A histidine on a helix, flanked by aspartates, is the landmark of this site on malonyl-[acyl-carrier protein] O-methyltransferase from Pseudomonadota. Nearby runs a long β-strand with its backbone available for pairing. All structures and outcomes here are computed, with designs judged by their predicted interfaces and not by measured affinity.

Target: MAAGDDYRIDRRAVRRNCRRHAASAVGGEAVVREVAARMDERLDYIRLAAQRILDLGCGTGADRARLQSRYRDARIVGADACPALLDAGRRGGLLARLLGGRSPVVAADALALPFRRASFDMVWSNLMLQWLDDPAPALAEIHRVLEVDGMVMFSTLGPDSLKELRRAFPENAVHRFIDMHDIGDALVRAGFGDPVMDMQMLTVTYADATALLAELRGGGNANARADRPRGLTGTRAWRARLERLEDSRRDGVLPVTLELVFGHAWKQPPKTDERGHPVIRFHPARP

Starting minibinder, 85 residues: MKVRIYLVPKGVIVSIKKLKEMAIEEEIEVKNGKSEELKKIAKDFIKKKGLSLDDNLSINQMILDDDGKPLYHVILRVDSVIKID

In silico complex, binder last:
């Protein structure tokens, strides 16, 4: 995969960005929440009665209530590589803990999950995969922790995301996003069955370039590329970049393009059962 | 490799098994099946069929291996494909 061969993410920068997000009153939760709603909509067309769910890349746990509402009896475990985000999410009051019964959260690297094989019947991962320079090890871990006939449901960003920023800023100032074809291939190589990739364009608008950049910084979405610019940018060069970003203005607002990539796939059952018949997997009827 | 194209109502997700029961709109030989190529195929198909935002459809592209076996499929909503440019 050409984009992944020399593309690297600086993990220390990712940790710094997520700590800033956890400390900030301003964040990107609106986008995460919108994408979660769209992931949830797709579950309307998928018959699954999930009972053991891993929320992988859970952050503050923003998606927990949505998942619990759809799968009322499910046990939901949250995992995120950023302890600060987990801590921010755990500051719920004593009353909330008593009334809601909190599912555990675990600080974990998606590349080496601290769970036994076949621990979950569903993995939910909302806008986490784009933080990896190579998703294959994470997909292998997701596959390992799923039981047979378990499902992964995920979202990520495709290559047309942030095209306005790429026009305005140097190439190494903006993350690369993995092609949905390459994610589909990676799912097949990881052993998933019946992968479905689907794409939706979402436009997020800002009043101006200052508001846009503040939102990205506060949401933990600052550039974490290993080859990112490290020096100070001169005032004149910075102003030129802001002016190029403002050239994207349409209808009085500054648009930012997100190519939302949704995917789901199943931990594959055998093609034939023990008697040689084709295996047709029926998901449980709607509860 | 080849791609089979199906028209599916927008918002509907179908399995590979169900796609096999549907009529193939077109089957196209592709070079590498990357997103840029698949998006171009979808754009050309929209123009060829005269599809628009009002059609409320999705283009389902089933990716086949060299033996013609389904690998996965990609759902490209017509309204999203039009917005790429």
């Amino acid at each position: 995969m050409a984009a992944g061969d020399d593309y690297r993410i600086d993990r220390r920068a990712v940790r710094r960005n997520c700590r800033r997000h956890a400390a900030s009153a301003v964040g990107g939760e609106a986008v995460v929440r919108e994408v979660a709603a769209r992931m949830d909509e797709r579950l309307d067309y998928i018959r699954l009665a999930a009972q053991r769910i891993l929320d992988l890349g859970c952050g503050t746990g923003a998606d927990r209530a949505r998942l619990q509402s759809r799968y009322r009896d499910a046990r939901i475990v949250g995992a995120d590589a950023c302890p600060a985000l987990l801590d921010a999410g755990r500051r719920g009051g004593l009353l909330a803990r008593l009334l809601g019964g909190r599912s555990p959260v675990v600080a974990a690297d998606a590349l080496a999950l601290p769970f036994r094989r076949a621990s979950f019947d569903m993995v939910w991962s909302n806008l986490m995969l784009q933080w990896l320079d190579d998703p294959a090890p994470a997909l292998a871990e997701i596959h390992r922790v799923l039981e047979v006939d378990g499902m992964v449901m995920f979202s990520t960003l495709g290559p047309d995301s942030l095209k306005e920023l790429r026009r305005a800023f140097p190439e190494n100032a903006v993350h690369r996003f993995i092609d949905m074809h390459d994610i589909g291939d990676a799912l097949v190589r990881a052993g998933f069955g019946d992968p479905v990739m689907d794409m939706q364009m979402l436009t997020v608008t800002y009043a101006d370039a200052t508001a846009l950049l503040a939102e990205l910084r506060g949401g933990g979405n600052a550039n974490a590329r290993a080859d990112r610019p490290r020096g100070l940018t001169g005032t004149r060069a910075w102003r030129a970049r802001l002016e190029r970003l403002e050239d994207s203005r349409r209808d009085g607002v500054l648009p930012v393009t997100l190519e939302l990539v949704f995917g789901h796939a199943w931990k594959q059952p055998p093609k034939t059962d023990e008697r040689g018949h084709p295996v047709i997997r029926f998901h449980p009827a709607r509860p | 490799m080849k791609v089979r194209i199906y028209l599916v109502p927008k918002g509907v997700i179908v399995s590979i098994k169900k796609l096999k029961e549907m009529a193939i709109e077109e089957e196209i030989e592709v070079k590498n099946g990357k997103s840029e190529e698949l998006k171009k195929i979808a754009k050309d198909f929209i123009k060829k069929k005269g599809l628009s935002l009002d059609d409320n459809l999705s283009i389902n592209q089933m990716i086949l291996d060299d033996d013609g076996k389904p690998l996965y499929h990609v759902i490209l909503r017509v309204d999203s494909v039009i917005k790429i440019d």

The binder lays its fourth strand along the target's, with H73 and I75 making backbone hydrogen bonds to target P195, M197 and M199. Binder G33, K34 and Y72 gather around the histidine, H181, while I13 rests against target R42, V196 and H264. Each design is made from, and compared with, the best so far, which we call the template.

The first design, Y72K/K83R, scores far below the start. Binder Y72 normally hydrogen-bonds to the side chain and backbone of target H181 and lies against G184, D185 and P195, whereas K83 has no lasting contact. The mutant cannot be placed reliably. Trading a ring for a flexible cation seems the likelier cause, though the mutations are not separated.

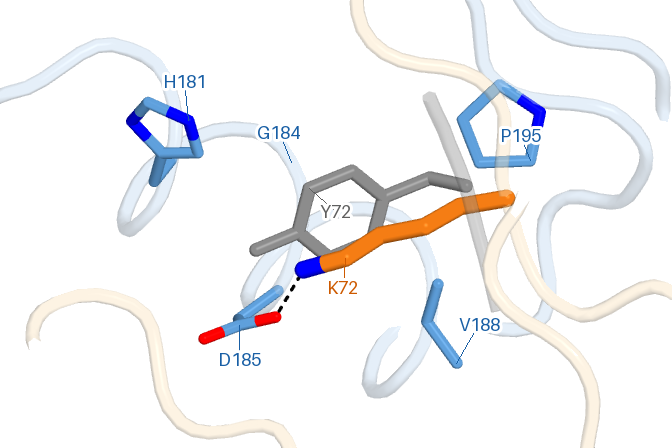
Y72K beside target H181, G184, D185 and P195, with the old side chain gray, the new one orange and target residues blue. In every panel, a dashed line is a polar contact in that particular model; the discussion ignores those that don't recur across predictions.

V12L/Y72E is also expected to be a much weaker binder. Binder V12 only grazes target Y45, so suspicion falls on the glutamate, which would bring negative charge close to target D185. With no dependable model of the mutant complex, that remains an inference.

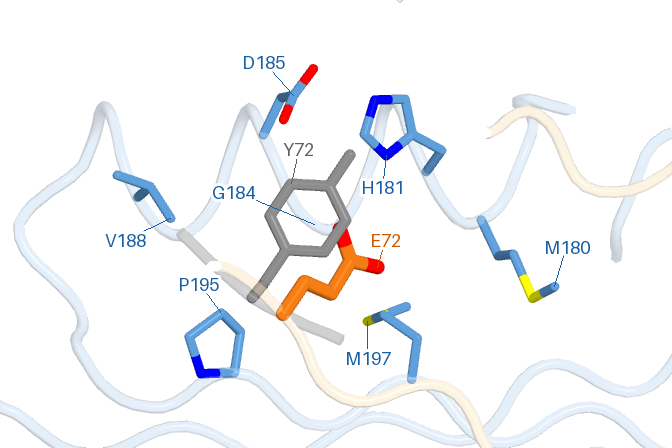
Y72E among target H181, G184, D185, P195 and M197.

G33E/S80V comes out behind in the prediction. The binder's loop glycine makes a backbone hydrogen bond to target H181, which glutamate loses. In the fifth strand, S80 touches target M199 and bonds to M201; valine pairs with the backbone of M201 and T203 and leans on R38, Q200 and L202. The binder shifts, however, and its Y72 loses a hydrogen bond to H181. Losses around the histidine may outweigh the added pairing.

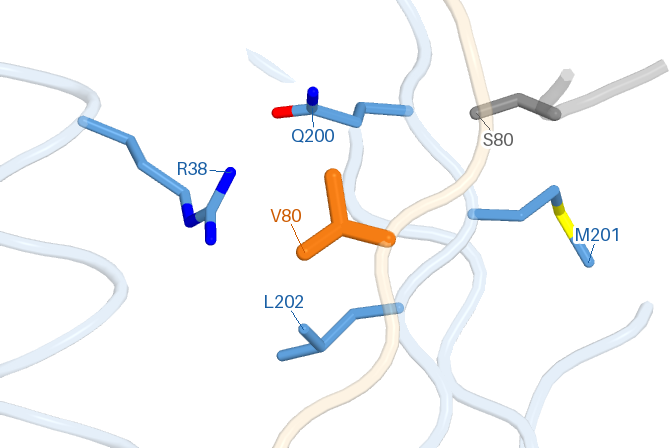
S80V near target R38, Q200, M201 and L202, with the old binder laid onto the new pose.

Y72M/I75H is predicted to diminish binding sharply. Methionine cannot reproduce the tyrosine's hydrogen bonds, and histidine replaces a branched, strand-favoring side chain that sits against target V196 and D198. Both mutations fall in the binder's fourth strand, and either could explain why no convincing arrangement emerges.

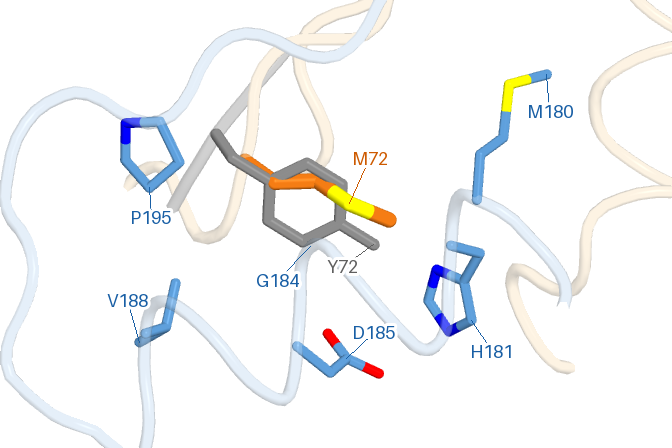
Y72M laid onto the earlier design's pose, beside target H181, G184, D185 and P195.

With G11L/L71F, the design scores far below the template, which is still the starting sequence. Binder G11 brushes target Y45 from a loop, and L71 rests on target V188. Added bulk might strain the loop or crowd the strand, but the mutant's placement is too uncertain to tell.

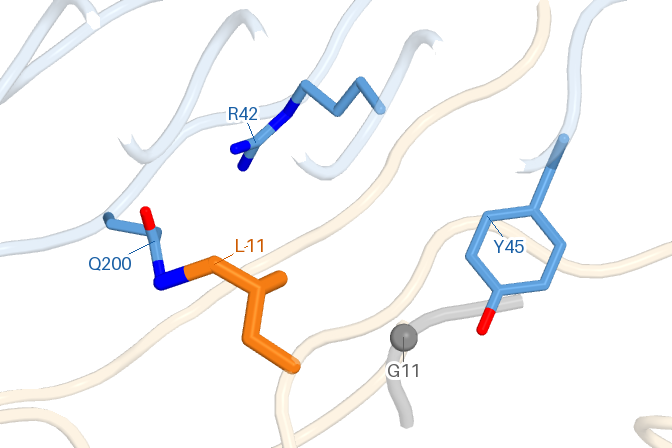
G11L with target R42, Y45 and Q200.

I13D/H73N is predicted to boost binding and becomes the template. Aspartate gives up the isoleucine's packing against target R42, V196 and H264 and only skims Y45. Asparagine keeps the backbone pairing with target P195 and M197 but no longer rests on V196. The binder settles differently, its K10 reaching target Y45 and its R77 forming a salt bridge with target D198. Since both mutated positions lose packing, the benefit plausibly comes from this repositioning.

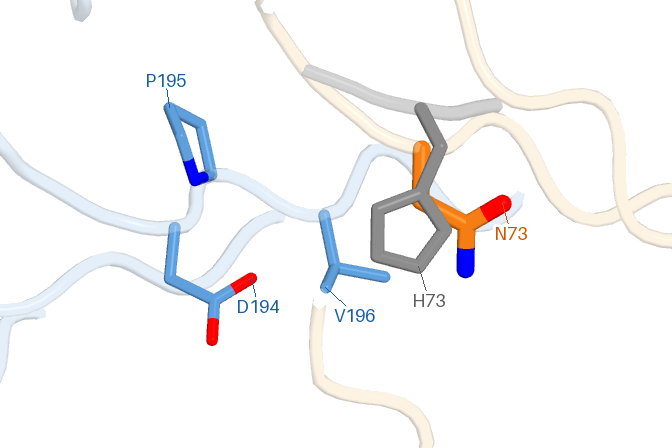
H73N alongside target D194, P195 and V196.

Y72D alone comes out far behind the new template in the prediction. Aspartate is probably too short to reach target H181 or cover G184 and P195 as tyrosine does, and its charge would face D185. No reliable complex is modelled, and here the effect belongs to binder position 72 alone.

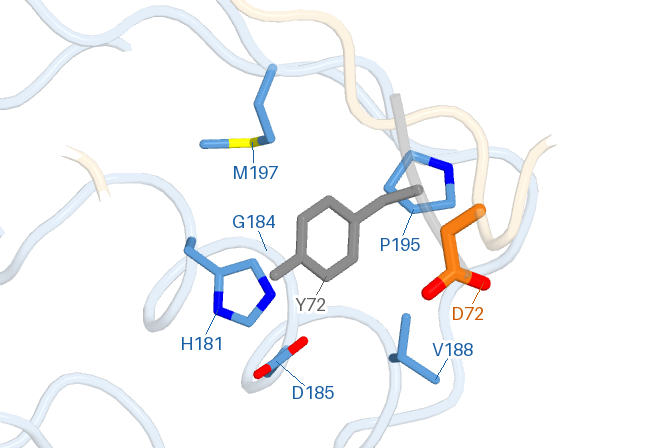
Y72D facing target H181, G184, D185 and P195.

G11L/I82E is expected to be a far weaker binder. Leucine now lies against target Y45, but binder K10 loses that contact as the pose changes, and I16 leaves target D194. In the template, binder I82 nestles against target E34, L202 and V204 and pairs with T203 and T205; glutamate keeps none of this. An acid seems ill suited to a hydrophobic patch bordered by another acid, although G11L may share the blame.

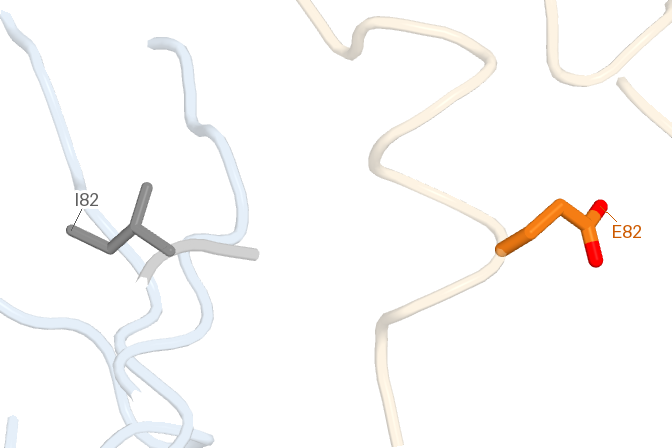
I82E with the old binder laid onto the new pose and no target residue close enough to draw.

E36F scores far below the template. Neither side chain makes steady contact with the target from this position in the binder's second helix. Elsewhere, binder I16 loses target D194 and R77 stops packing against target M199, while Y72 gains target M197. The effect appears indirect, and the contacts do not reveal how it arises.

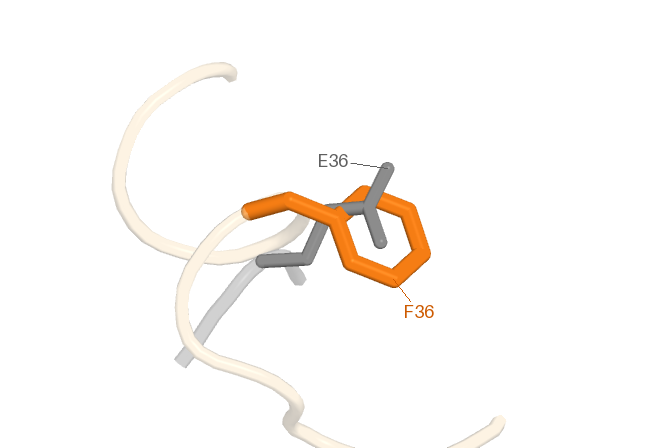
E36F, with no target residue near enough to show.

Y72H/N73D is predicted to diminish binding greatly. Histidine offers a smaller ring that may not span target H181, G184 and P195 as tyrosine does. Aspartate adds charge where the binder pairs with target P195 and M197, not far from D194. The mutant has no trustworthy placement, and either change could be responsible.

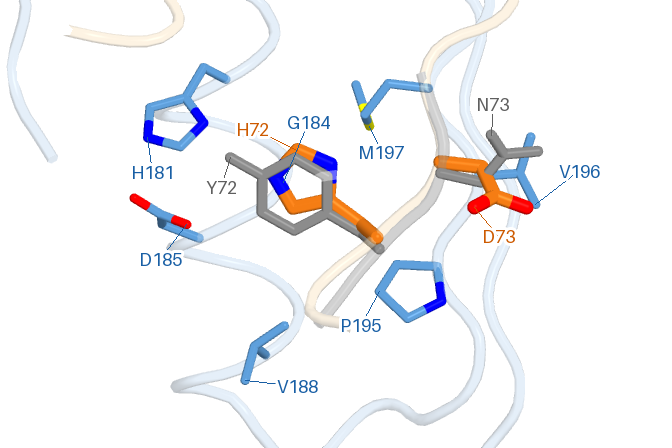
Y72H/N73D against target H181, G184, D185, P195, V196 and M197.

E25L/K34R comes out ahead in the prediction and is carried forward. Binder K34 already lies against target D179 and H181 and forms a salt bridge with D182. Arginine keeps these and bridges to D179 as well, as its broad guanidinium group allows, while binder Y72 slips off target D185. Position 25, in the binder's second strand, has no steady contact before or after. Arginine is therefore the more visible explanation, but is not tested alone.

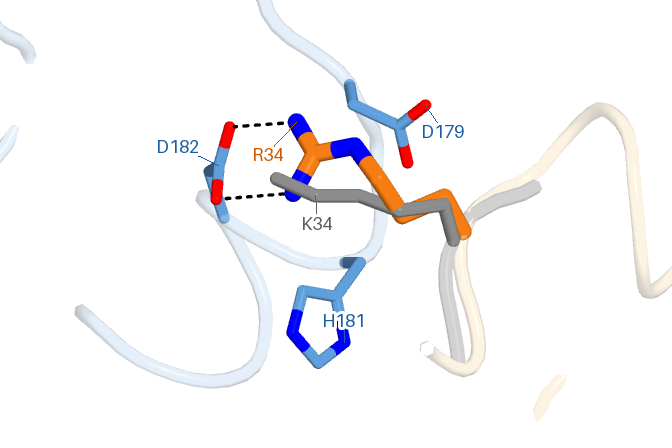
K34R beside target D179, H181 and D182.

I46L scores above that template and replaces it. This residue in the binder's second helix has no persistent target contact in either form, and the only interface change is a lost hydrogen bond from binder S35 to target D179. The contacts do not explain the gain; leucine's greater preference for helices is one possibility.

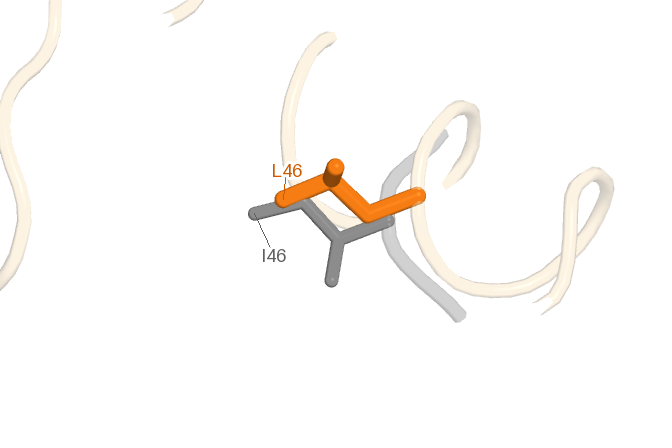
I46L, with no target residue within drawing distance.

R34Q/V81I scores about level with the template, which stays. Glutamine loses the salt bridges to target D179 and D182, and binder position 81 rests on target T203 either way. New hydrogen bonds from binder N32 to target H181 and from S35 to target D179 may compensate, although S35 loses target E259. The salt bridges thus seem dispensable in this setting.

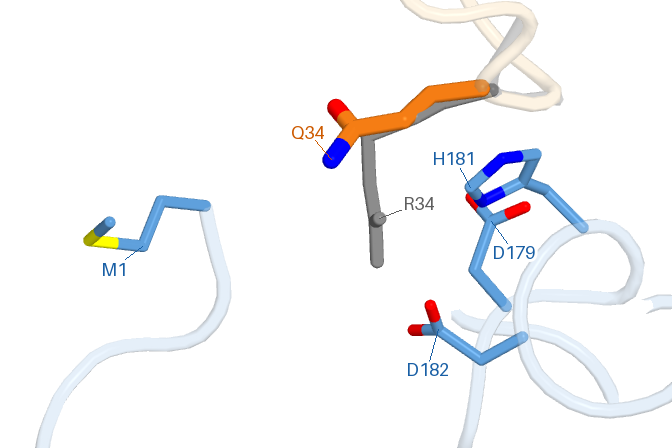
R34Q near target D179, H181 and D182.

Y72I/S80N leaves predicted binding essentially unchanged and is not kept. Isoleucine loses the hydrogen bond to target H181 but covers G184, D185 and P195, while the backbone of binder N32 and G33 takes up bonding to the histidine. Binder R34 loses its bridge to target D179. Asparagine preserves the serine's bond to target R38 and its pairing with M201 and T203. Suitable packing at position 72 may suffice when neighbors engage H181. Methionine might have been too flexible for that role, or been undermined by I75H.

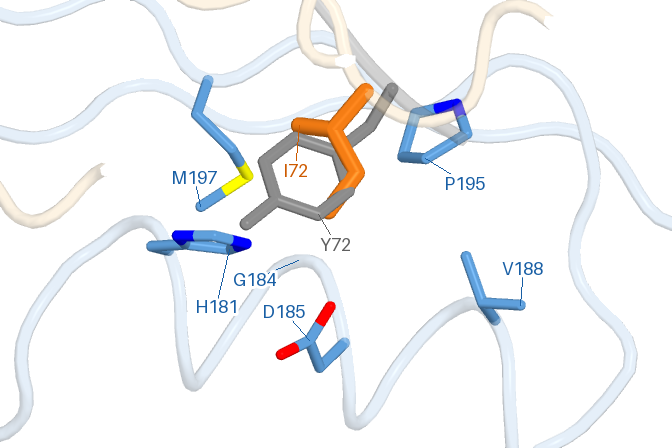
Y72I over target H181, G184, D185 and P195.

S15Y/N73Q is expected to be a weaker binder. The binder's loop serine hardly reaches target D194, whereas tyrosine lies against W266. Glutamine retains the strand pairing and adds contact with target V196. Yet hydrogen bonds from binder I16 to target D194 and from S35 to target E259 disappear, so the larger side chains may nudge their neighbors out of place.

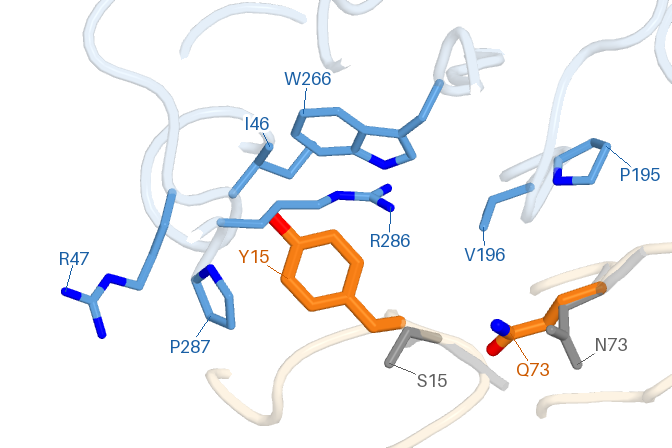
S15Y/N73Q with target P195, V196 and W266 among the surrounding residues.

The best design overall carries I13D/E25L/K34R/I46L/H73N. It scores far above the start, and its interface is predicted with confidence.

Final sequence: MKVRIYLVPKGVDVSIKKLKEMAILEEIEVKNGRSEELKKIAKDFLKKKGLSLDDNLSINQMILDDDGKPLYNVILRVDSVIKID

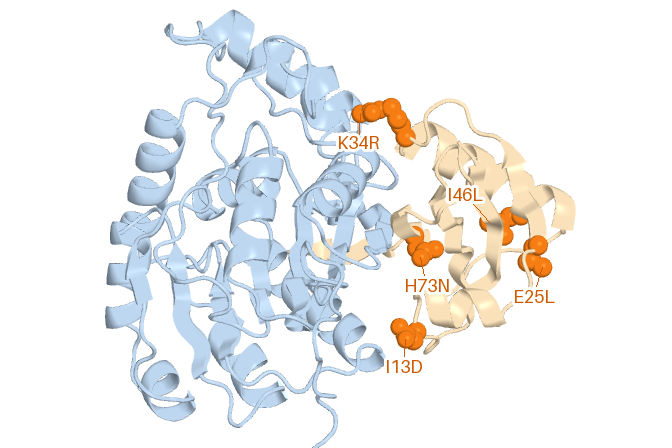
The whole final complex, with the target pale blue, the binder pale orange and side chains that differ from the start as orange spheres.

The predictions favor a binder that pairs its backbone along target P195 to T205, through positions 73, 75, 77, 80, 82 and 84. Hydrophobic side chains support that pairing: binder I75 on target V196, I82 on target L202 and V204, and I84 on target A30 and V31. Compact polar residues suit binder positions 73 and 80. Position 72 needs to cover target G184 and P195, with tyrosine or, in the one context tried, isoleucine.

Around this core, the favored design meets target acids with basic side chains: R34 for D179 and D182, K39 for D160 and E259, and R77 for D198, though glutamine can be tolerated at 34. Away from the interface, the predictions prefer leucine at binder position 46 and disfavor phenylalanine at 36. They argue clearly against aspartate at 72 and, more tentatively because the mutations came in pairs, against other charges there, glutamate at 82, and replacing the loop glycines at 11 and 33.